# Mutations at the interface of a nanobody designed against ribosomal protein uL23

A phenylalanine on a β-strand stands out in this site on large ribosomal subunit protein uL23, from Bacteria candidate phyla. Around it lie other strand residues, a loop aspartate and a largely nonpolar helical surface. The binder is a 113-residue nanobody (VHH). All structures and outcomes here are computed, and none has been confirmed by experiment.

Target sequence: MFSTTGRYVFRVDRNANKIEVKKAIEKVYDVHVVKVNIANVQGKSRRQGRVMGRTQDWKKAIVTLKQGEKISGLAEGI

Starting binder sequence: QVQLQESGGGLVQAGGSLRLSCAASGNIRSILEMGWYRQAPGKEREFVAAIIILGIAAYADSVKGRFTISRDNAKNTVYLQMNSLKPEDTAVYYCASNVGKYWGQGTQVTVSS

Predicted starting complex, target first:
């Protein structure tokens, strides 16, 4: 499906910060990253008997590219 | 020049799991990204997952929550853990590096109902 949003979603380590993610994506994919938004993703609830538990939380990075740029081979996430 | 070798494919029942491996050799210092693509009969090759420096990973929507990509830097090997497999996951899975600059030969994954 064609997309014009220029946004890609990556799973990142919980210690990741915006500057590191931007630099890594620009280096690997040779693109210009306009911004990076980091969001925590809450772990899923899981049942163990009558007790609710949760899987580990993780972080995602929503990476916005310069208008007109794409990462070939990756599906846009939003 | 980089050489990639996949392993771990096979036949598995729906709902089952497989772990694919991709070992890199040659000029491994030039590797910035490793990933997996797959091609089912009569379909175009599609992206599955990739991992880059700092452990940053991307996944196709169709595999999120079921597949996990990881890297063992000491062995220069990338893994694709595939859980909750569906017949629709049947394909030849290819390892690639540097966004498709280098490709492995592929490994067949067949998921039976």
């Amino acid at each position: 499906m064609f997309s014009t949003t220029g946004r890609y979603v990556f799973r990142v380590d919980r210690n990741a910060n915006k500057i590191e993610v931007k630099k890594a994506i620009e280096k690997v994919y040779d693109v210009h990253v306009v911004k990076v938004n980091i969001a925590n993703v809450q772990g899923k609830s899981r049942r163990q008997g009558r007790v609710m538990g949760r899987t580990q939380d993780w972080k995602k990075a929503i990476v916005t590219l310069k208008q007109g740029e794409k990462i070939s081979g990756l599906a846009e996430g939003i | 020049q980089v050489q990639l070798q996949e392993s771990g494919g096979g036949l598995v029942q729906a709902g089952g799991s497989l772990r694919l491996s991709c070992a890199a050799s040659g000029n491994i210092r030039s590797i910035l990204e490793m990933g997996w693509y797959r091609q089912a009969p009569g379909k175009e090759r599609e992206f599955v997952a990739a991992i880059i420096i700092l452990g940053i990973a991307a996944y196709a929507d169709s595999v999120k929550g079921r597949f996990t990509i990881s890297r063992d830097n000491a062995k220069n090997t990338v893994y694709l853990q595939m859980n909750s497999l569906k017949p629709e996951d049947t394909a030849v899975y290819y390892c690639a590096s540097n966004v498709g600059k280098y490709w492995g030969q592929g490994t067949q994954v067949t998921v039976s109902s």

Numbering runs sequentially along each chain and follows no antibody scheme. Every mutation is in the binder, and each mutant is compared with the parent sequence, meaning the best design up to that point.

## Leu32→Val + Ala57→Ile

Leu32, in CDR1, rests on target Val28, and Ala57, in CDR2, forms a backbone-to-backbone hydrogen bond with target Arg11. In this mutant, the binder's predicted hold on the target is much stronger, and it becomes the parent sequence. Both contacts persist, while binder Ile53 gains target Val28 and binder Ile52 loses target Ala24. These small shifts do not explain so large a gain.

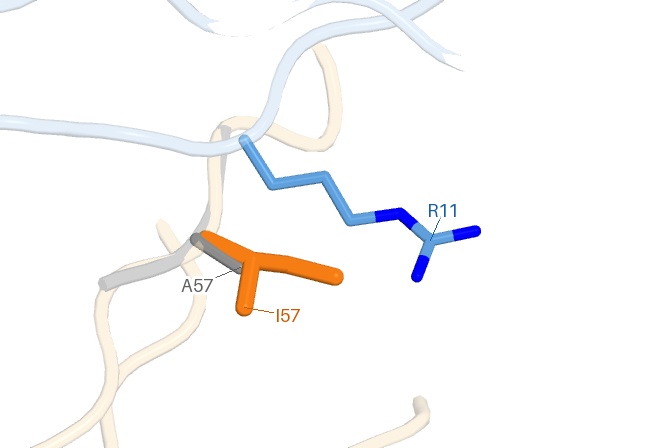
Ala57→Ile beside target Arg11, with the old side chain gray, the new one orange and target residues blue, as in all close-ups. In every panel, a dashed line is a polar contact in that particular model; a bond that most other predictions lack is treated as absent in the text.

## Val99→Ile

Val99, in CDR3, lies against target Tyr29. With isoleucine in place, the binder is predicted to underperform the parent sequence, so valine stays. Ile99 touches target Val28 as well as Tyr29, but the extra contact brings no benefit, perhaps because the added carbon crowds the helix.

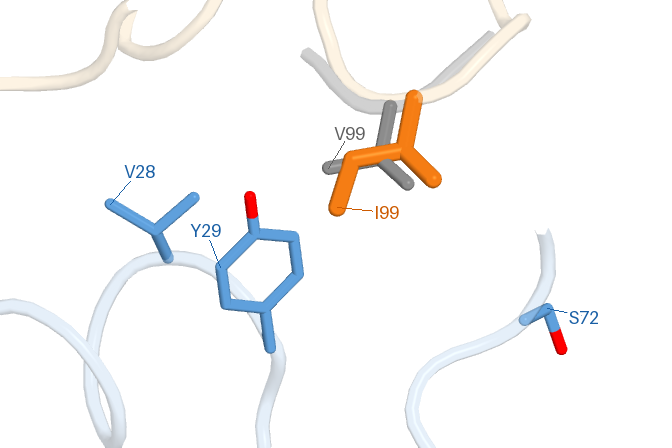
Val99→Ile with target Val28, Tyr29 and Ser72.

## Val32→Thr + Ile56→Phe

Val32 contacts target Val28, while Ile56, in CDR2, sits among target Phe10, Val12 and Val21, between strand and helix. Following these mutations, the binder is expected to bind far less tightly, and both are discarded. Thr32 only grazes Val28. Phe56 trades Phe10 for target Ala16 and Ala24, and binder Leu54 loses target Glu20. Either the polar hydroxyl or the bulky ring could disturb this nonpolar packing.

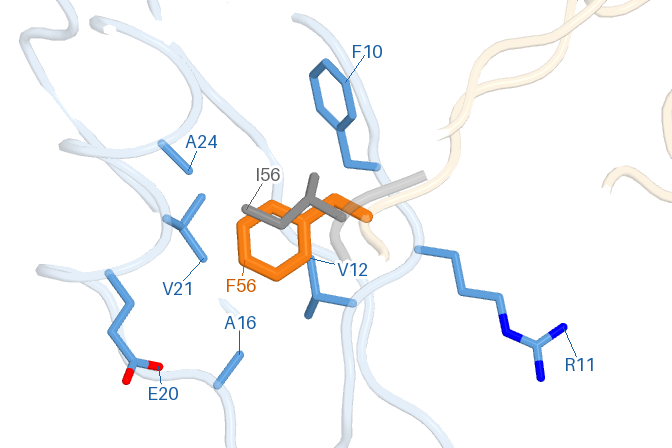
Ile56→Phe with target Phe10, Arg11, Val12, Ala16, Glu20, Val21 and Ala24.

## Ile56→Leu

Here Ile56 alone changes, in its pocket of target Phe10, Val12 and Val21. In the leucine mutant, the modelled hold is much weaker, and isoleucine is retained. Leu56 keeps both valines and reaches target Ile25 but loses Phe10. Because the two side chains are isomers, the pocket apparently selects for shape as well as hydrophobicity.

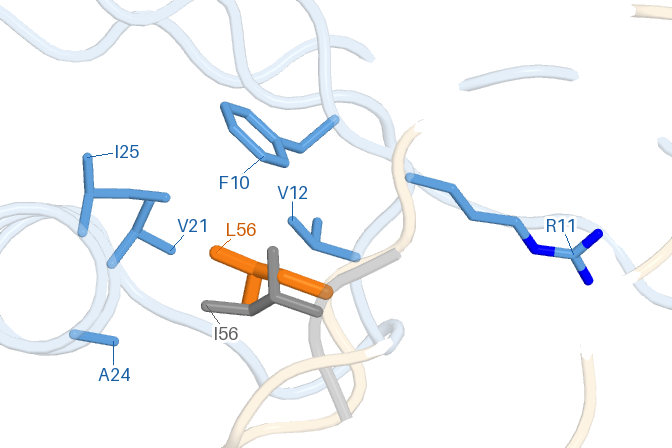
Ile56→Leu with target Phe10, Arg11, Val12, Val21, Ala24 and Ile25.

## Glu33→Asp + Ile57→Val

Glu33, in CDR1, leans on target Val28, and Ile57 pairs through its backbone with target Arg11. With both shortened by one carbon, the binder falls far below the parent sequence in the prediction, and neither mutation is kept. The complex cannot be modelled reliably, so no contacts are available to show which is responsible.

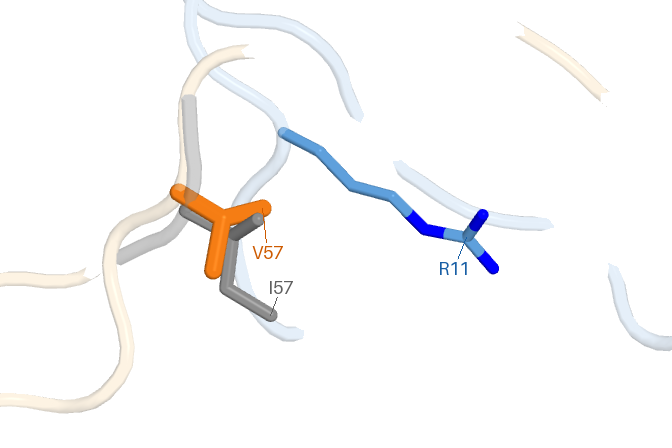
Ile57→Val beside target Arg11.

## Gly55→Asn

Gly55, in CDR2, makes only glancing contact with target Arg11. Following this mutation, the binder is predicted to bind more tightly, and the mutant becomes the parent sequence. Asn55 forms a hydrogen bond to target Asp13. A short, neutral amide suits this acidic loop residue, and the new bond probably accounts for the gain.

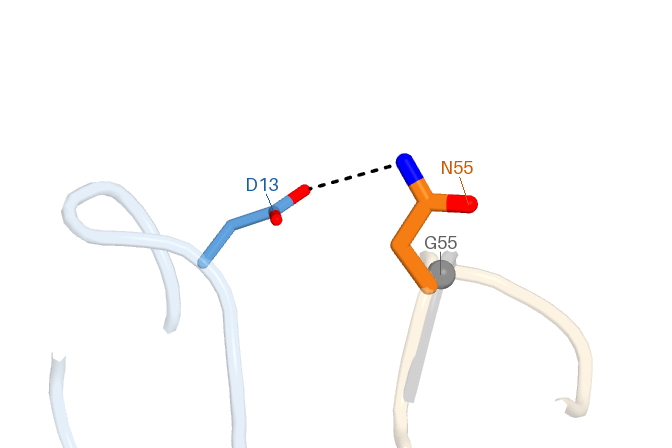
Gly55→Asn beside target Asp13.

## Ile53→Tyr

Ile53, in CDR2, covers target Ala24 and Val28. In the tyrosine mutant, the computed hold is essentially unchanged, and the parent sequence stands. Tyr53 keeps both contacts and adds target Lys27. This part of the helix seems open enough to accept a ring without rewarding it.

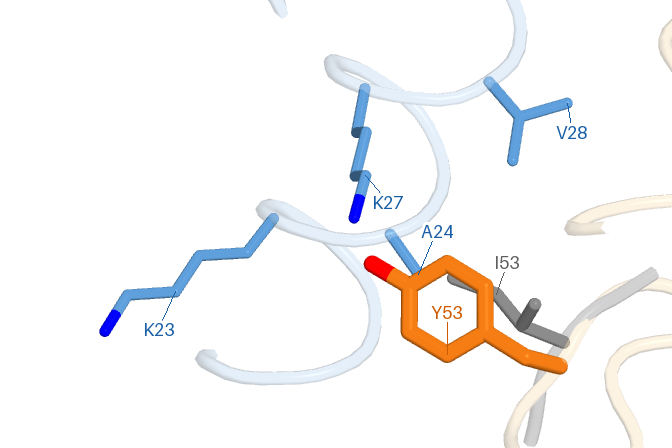
Ile53→Tyr with target Lys23, Ala24, Lys27 and Val28.

## Ile52→Leu + Ala58→Tyr

Both positions are in CDR2, where Ile52 meets target Val28 and Tyr29, and Ala58 meets target Phe10 and Leu74. With these mutations in place, the binder is predicted to outbind the parent sequence, which it replaces. Leu52 keeps the same partners, and Tyr58 adds target Val9. Binder Phe47 loses target Gly73, and binder Ile53 loses Val28. A better fit on the helix or wider coverage of the strand could explain the gain.

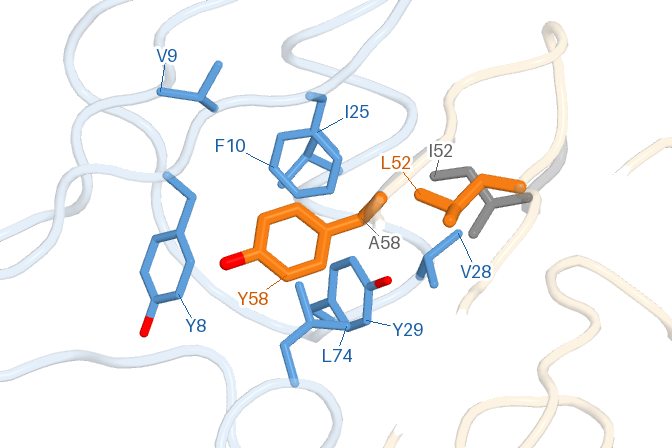
Ala58→Tyr and Ile52→Leu with target Tyr8, Val9, Phe10, Ile25, Val28, Tyr29 and Leu74.

## Ile53→Val + Asn55→Pro

Ile53 now contacts target Ala24, and Asn55 is hydrogen-bonded to target Asp13. Following these mutations, the binder is expected to bind less tightly, so both are dropped. Val53 makes no stable contact, and Pro55, which cannot donate a hydrogen bond, only brushes target Arg11, Val12 and Asp13. Binder Leu54 and Ile56 gain target Val21 and Ile25, respectively, which apparently does not compensate.

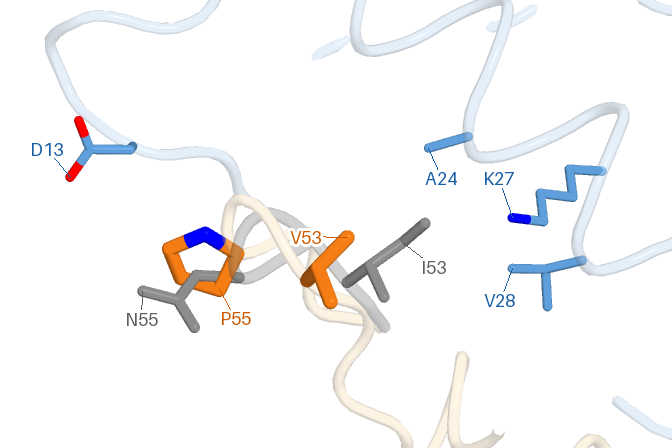
Asn55→Pro and Ile53→Val with target Asp13, Ala24, Lys27 and Val28.

## Val32→Leu + Tyr58→Ala

Val32 touches target Val28, and Tyr58 spans target Val9, Phe10 and Leu74. In this double reversion, the predicted hold is about the same, and the parent sequence is kept. Leu32 shifts to target Lys27, Ala58 retains only Phe10, and binder Phe47 regains target Gly73. Unless the two mutations offset each other, the ring contributes little, which points to Leu52 as the likelier source of the gain it shared with Tyr58.

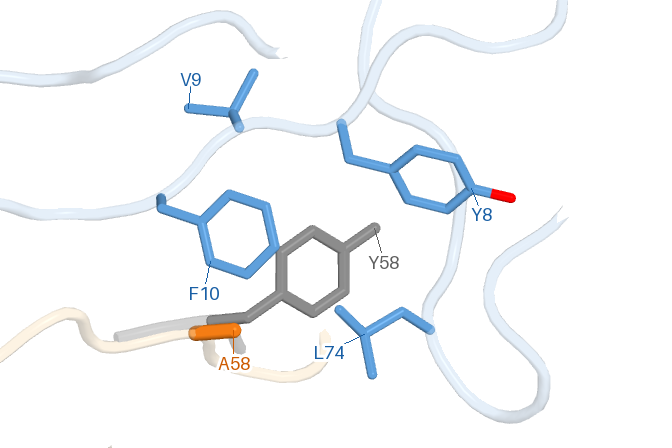
Tyr58→Ala with target Tyr8, Val9, Phe10 and Leu74.

## Val32→Trp + Asn55→Arg

Val32 sits on target Val28, and Asn55 bonds to target Asp13. With tryptophan and arginine in place, the binder is predicted to fall far short of the parent sequence, and the pair is rejected. No dependable binding mode emerges. Arginine could in principle pair with aspartate, but either new side chain may be too large for its position.

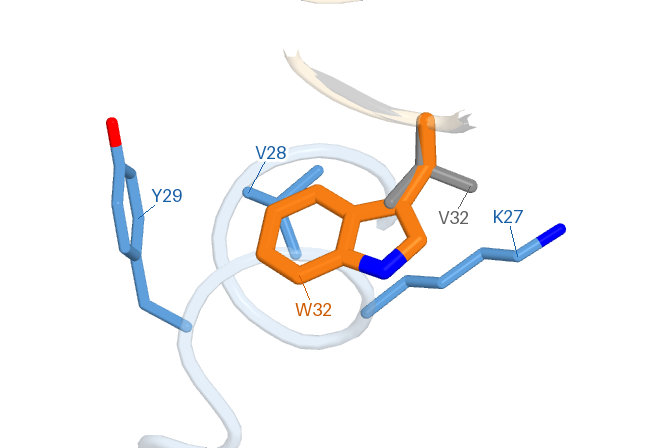
Val32→Trp, laid onto the earlier design's pose, with target Lys27, Val28 and Tyr29.

## Asn55→His + Ile56→Phe

Asn55 engages target Asp13, next to Ile56 in the pocket of target Phe10, Val12 and Val21. Following these mutations, the binder is expected to bind much less tightly, and the parent sequence remains. Its placement on the target is uncertain. Adjacent rings may disrupt both interactions, although the effect of histidine cannot be separated from that of phenylalanine.

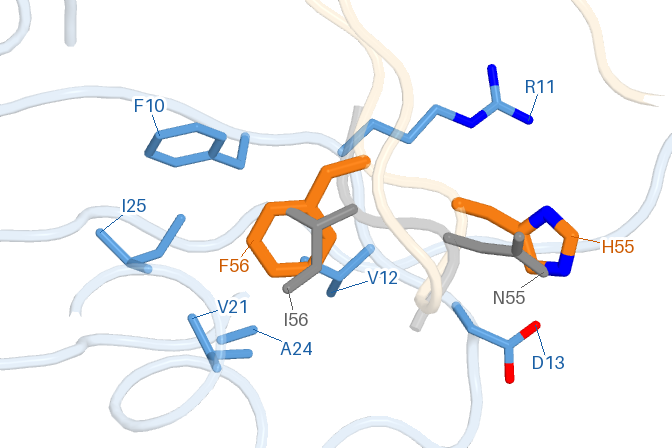
Ile56→Phe and Asn55→His with target Phe10, Arg11, Val12, Asp13, Val21, Ala24 and Ile25.

## Ile56→Tyr + Tyr58→Leu

Ile56 and Tyr58 both contact target Phe10, the first alongside Val12 and Val21, the second alongside Val9 and Leu74. In this mutant, the computed hold is far weaker, and neither mutation is carried forward. The model gives no trustworthy arrangement. Tyr56 is the likelier cause, since it would bring bulk and a hydroxyl to a pocket that disfavors even leucine.

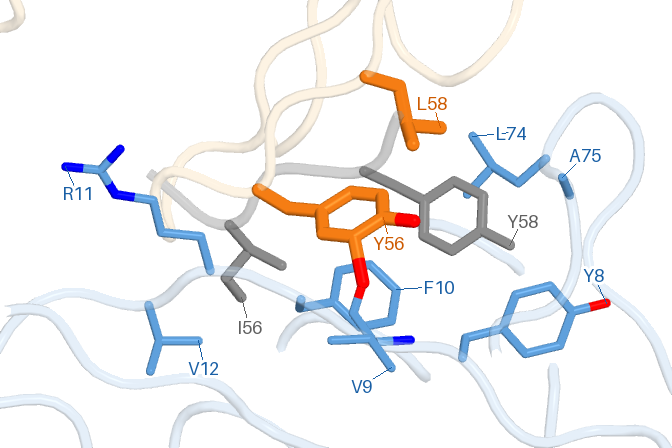
Ile56→Tyr and Tyr58→Leu with target Tyr8, Val9, Phe10, Arg11, Val12, Leu74 and Ala75.

## Leu52→Val

Leu52 presses against target Val28 and Tyr29. With valine in place, the binder is predicted to underperform the parent sequence by a wide margin, so leucine stays. Val52 has the same partners, which leaves the loss unexplained by contacts alone. The shorter side chain may fill the space against the helix less completely.

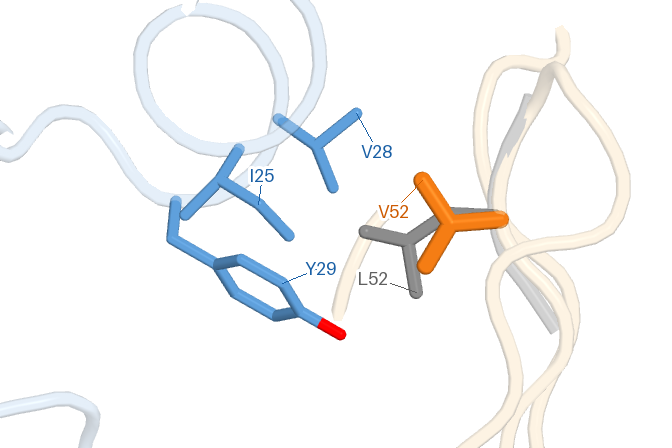
Leu52→Val with target Ile25, Val28 and Tyr29.

## Tyr58→Thr

Tyr58 lies across target Val9, Phe10 and Leu74. Following its replacement with threonine, the binder is expected to bind about as tightly as the parent sequence, which is retained. Thr58 keeps Phe10 and Leu74, and binder Phe47 picks up target Gly73. A small, uncharged side chain appears sufficient here.

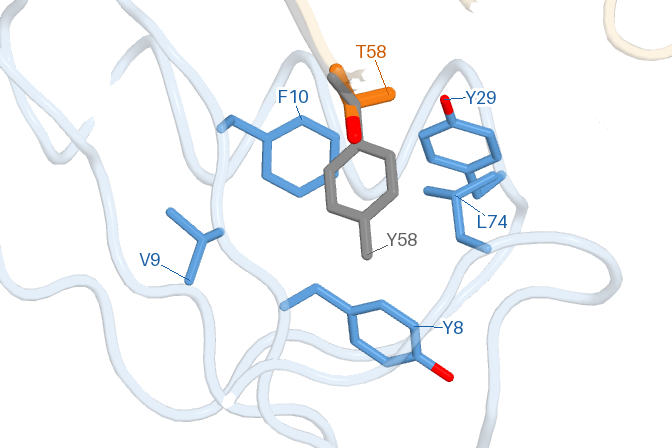
Tyr58→Thr with target Tyr8, Val9, Phe10, Tyr29 and Leu74.

## Val32→Leu

Val32, the neighbor of target Val28, now changes on its own. In this mutant, the modelled hold is effectively unchanged, and valine is kept. Leu32 contacts target Lys27 instead. This tolerance suggests that Ala57→Ile supplied most of the first mutant's gain, although the surrounding sequence has since changed.

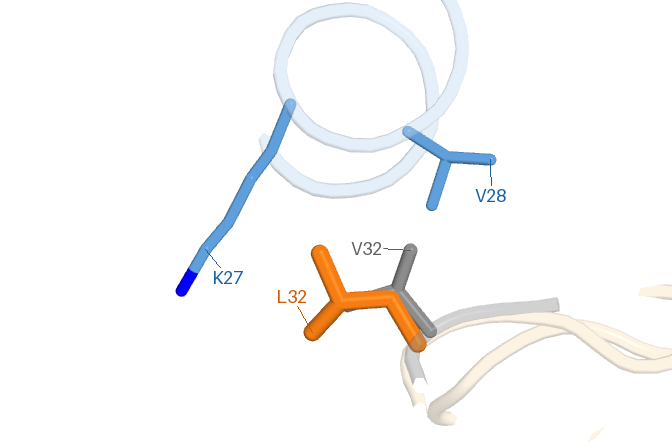
Val32→Leu with target Lys27 and Val28.

## Leu54→Val + Tyr58→Phe

Leu54, in CDR2, rests on target Glu20, and Tyr58 on target Val9, Phe10 and Leu74. With both mutations in place, the binder is predicted to trail the parent sequence badly, and both are discarded. Val54 only skims target Asp13, Glu20 and Ala24, whereas Phe58 keeps its partners and adds target Tyr8. The contact with Ala24 passes from binder Ile53 to Leu52. Lost reach at position 54 is the more plausible cause, though it is not tested alone.

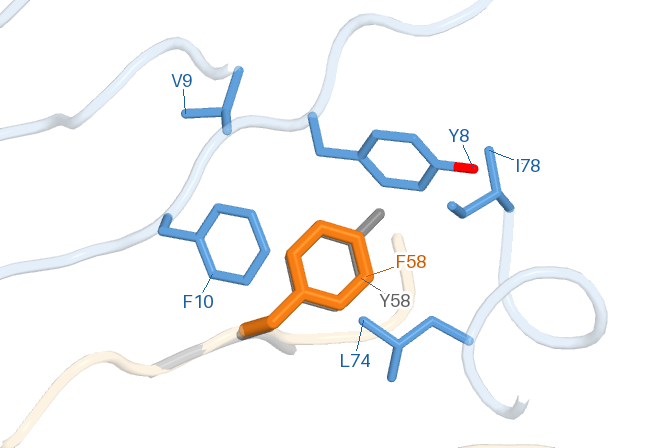
Tyr58→Phe with target Tyr8, Val9, Phe10, Leu74 and Ile78.

## Ile56→Phe

Ile56, nestled against target Phe10, Val12 and Val21, is the only residue changed. Following this mutation, the binder is expected to bind far less tightly, and isoleucine stays. Phe56 loses Phe10 and spreads to target Ala16, Glu20 and Ala24. Binder Leu52 now reaches Phe10, but binder Asn55 loses its bond to target Asp13. The ring seems to fit poorly and displace the loop, and it could by itself account for the losses in both double mutants containing it.

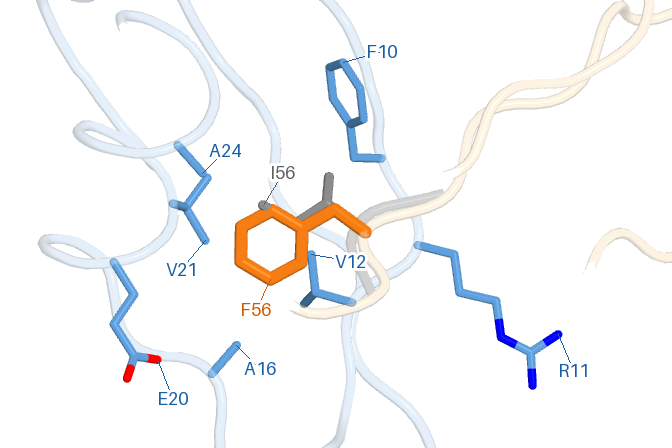
Ile56→Phe with target Phe10, Arg11, Val12, Ala16, Glu20, Val21 and Ala24.

## Tyr58→Asp

Tyr58 covers target Val9, Phe10 and Leu74. In the aspartate mutant, the predicted hold is much weaker, and tyrosine is retained. Asp58 touches only Phe10. Since alanine and threonine are tolerated, the likely penalty comes from placing a charge against a nonpolar surface.

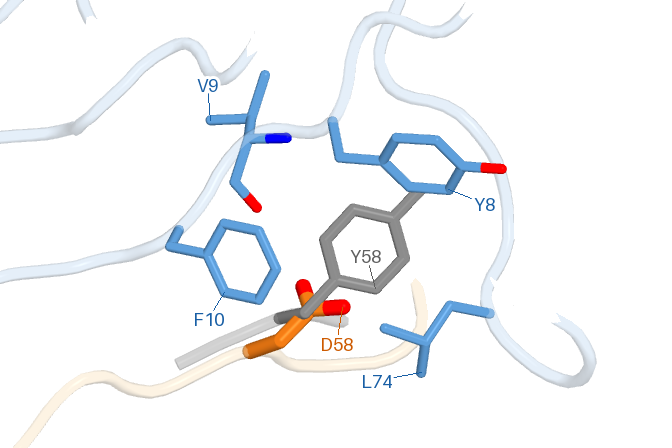
Tyr58→Asp with target Tyr8, Val9, Phe10 and Leu74.

## Final design and the preferences of the site

The best design is the Ile52→Leu + Ala58→Tyr mutant, which also carries Leu32→Val, Gly55→Asn and Ala57→Ile. Its interface is modelled with confidence, and it is predicted to bind far better than the starting nanobody.

Final binder sequence: QVQLQESGGGLVQAGGSLRLSCAASGNIRSIVEMGWYRQAPGKEREFVAAILILNIIYYADSVKGRFTISRDNAKNTVYLQMNSLKPEDTAVYYCASNVGKYWGQGTQVTVSS

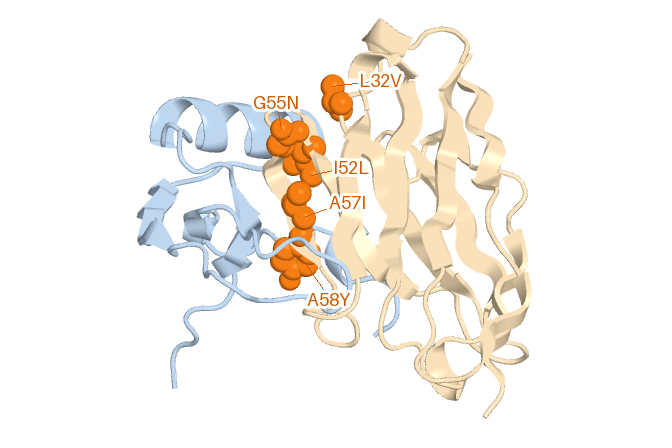
The whole final complex, with the target pale blue, the binder pale orange and side chains that differ from the start as orange spheres.

The predictions favor an interface carried by CDR2. They prefer isoleucine at binder position 56, against target Phe10, Val12 and Val21, and leucine at 52, against target Val28 and Tyr29. Asparagine at 55 supplies a hydrogen bond to target Asp13, and Ile57 pairs through its backbone with target Arg11. Binder Leu54 on target Glu20 and Glu33 on target Val28 appear worth keeping, although each is changed only in a double mutant. Binder Val99 on target Tyr29 and framework Phe47 on target Leu74 complete the surface.

There is more latitude at binder position 32 (valine or leucine), 53 (isoleucine or tyrosine) and 58 (tyrosine, threonine or alanine). The predictions argue against leucine or an aromatic ring at 56, a shorter side chain at 52, isoleucine at 99 and a negative charge at 58. Overall, they favor closely fitting aliphatic side chains bordered by hydrogen bonds, and extra contacts alone are a poor guide to improvement.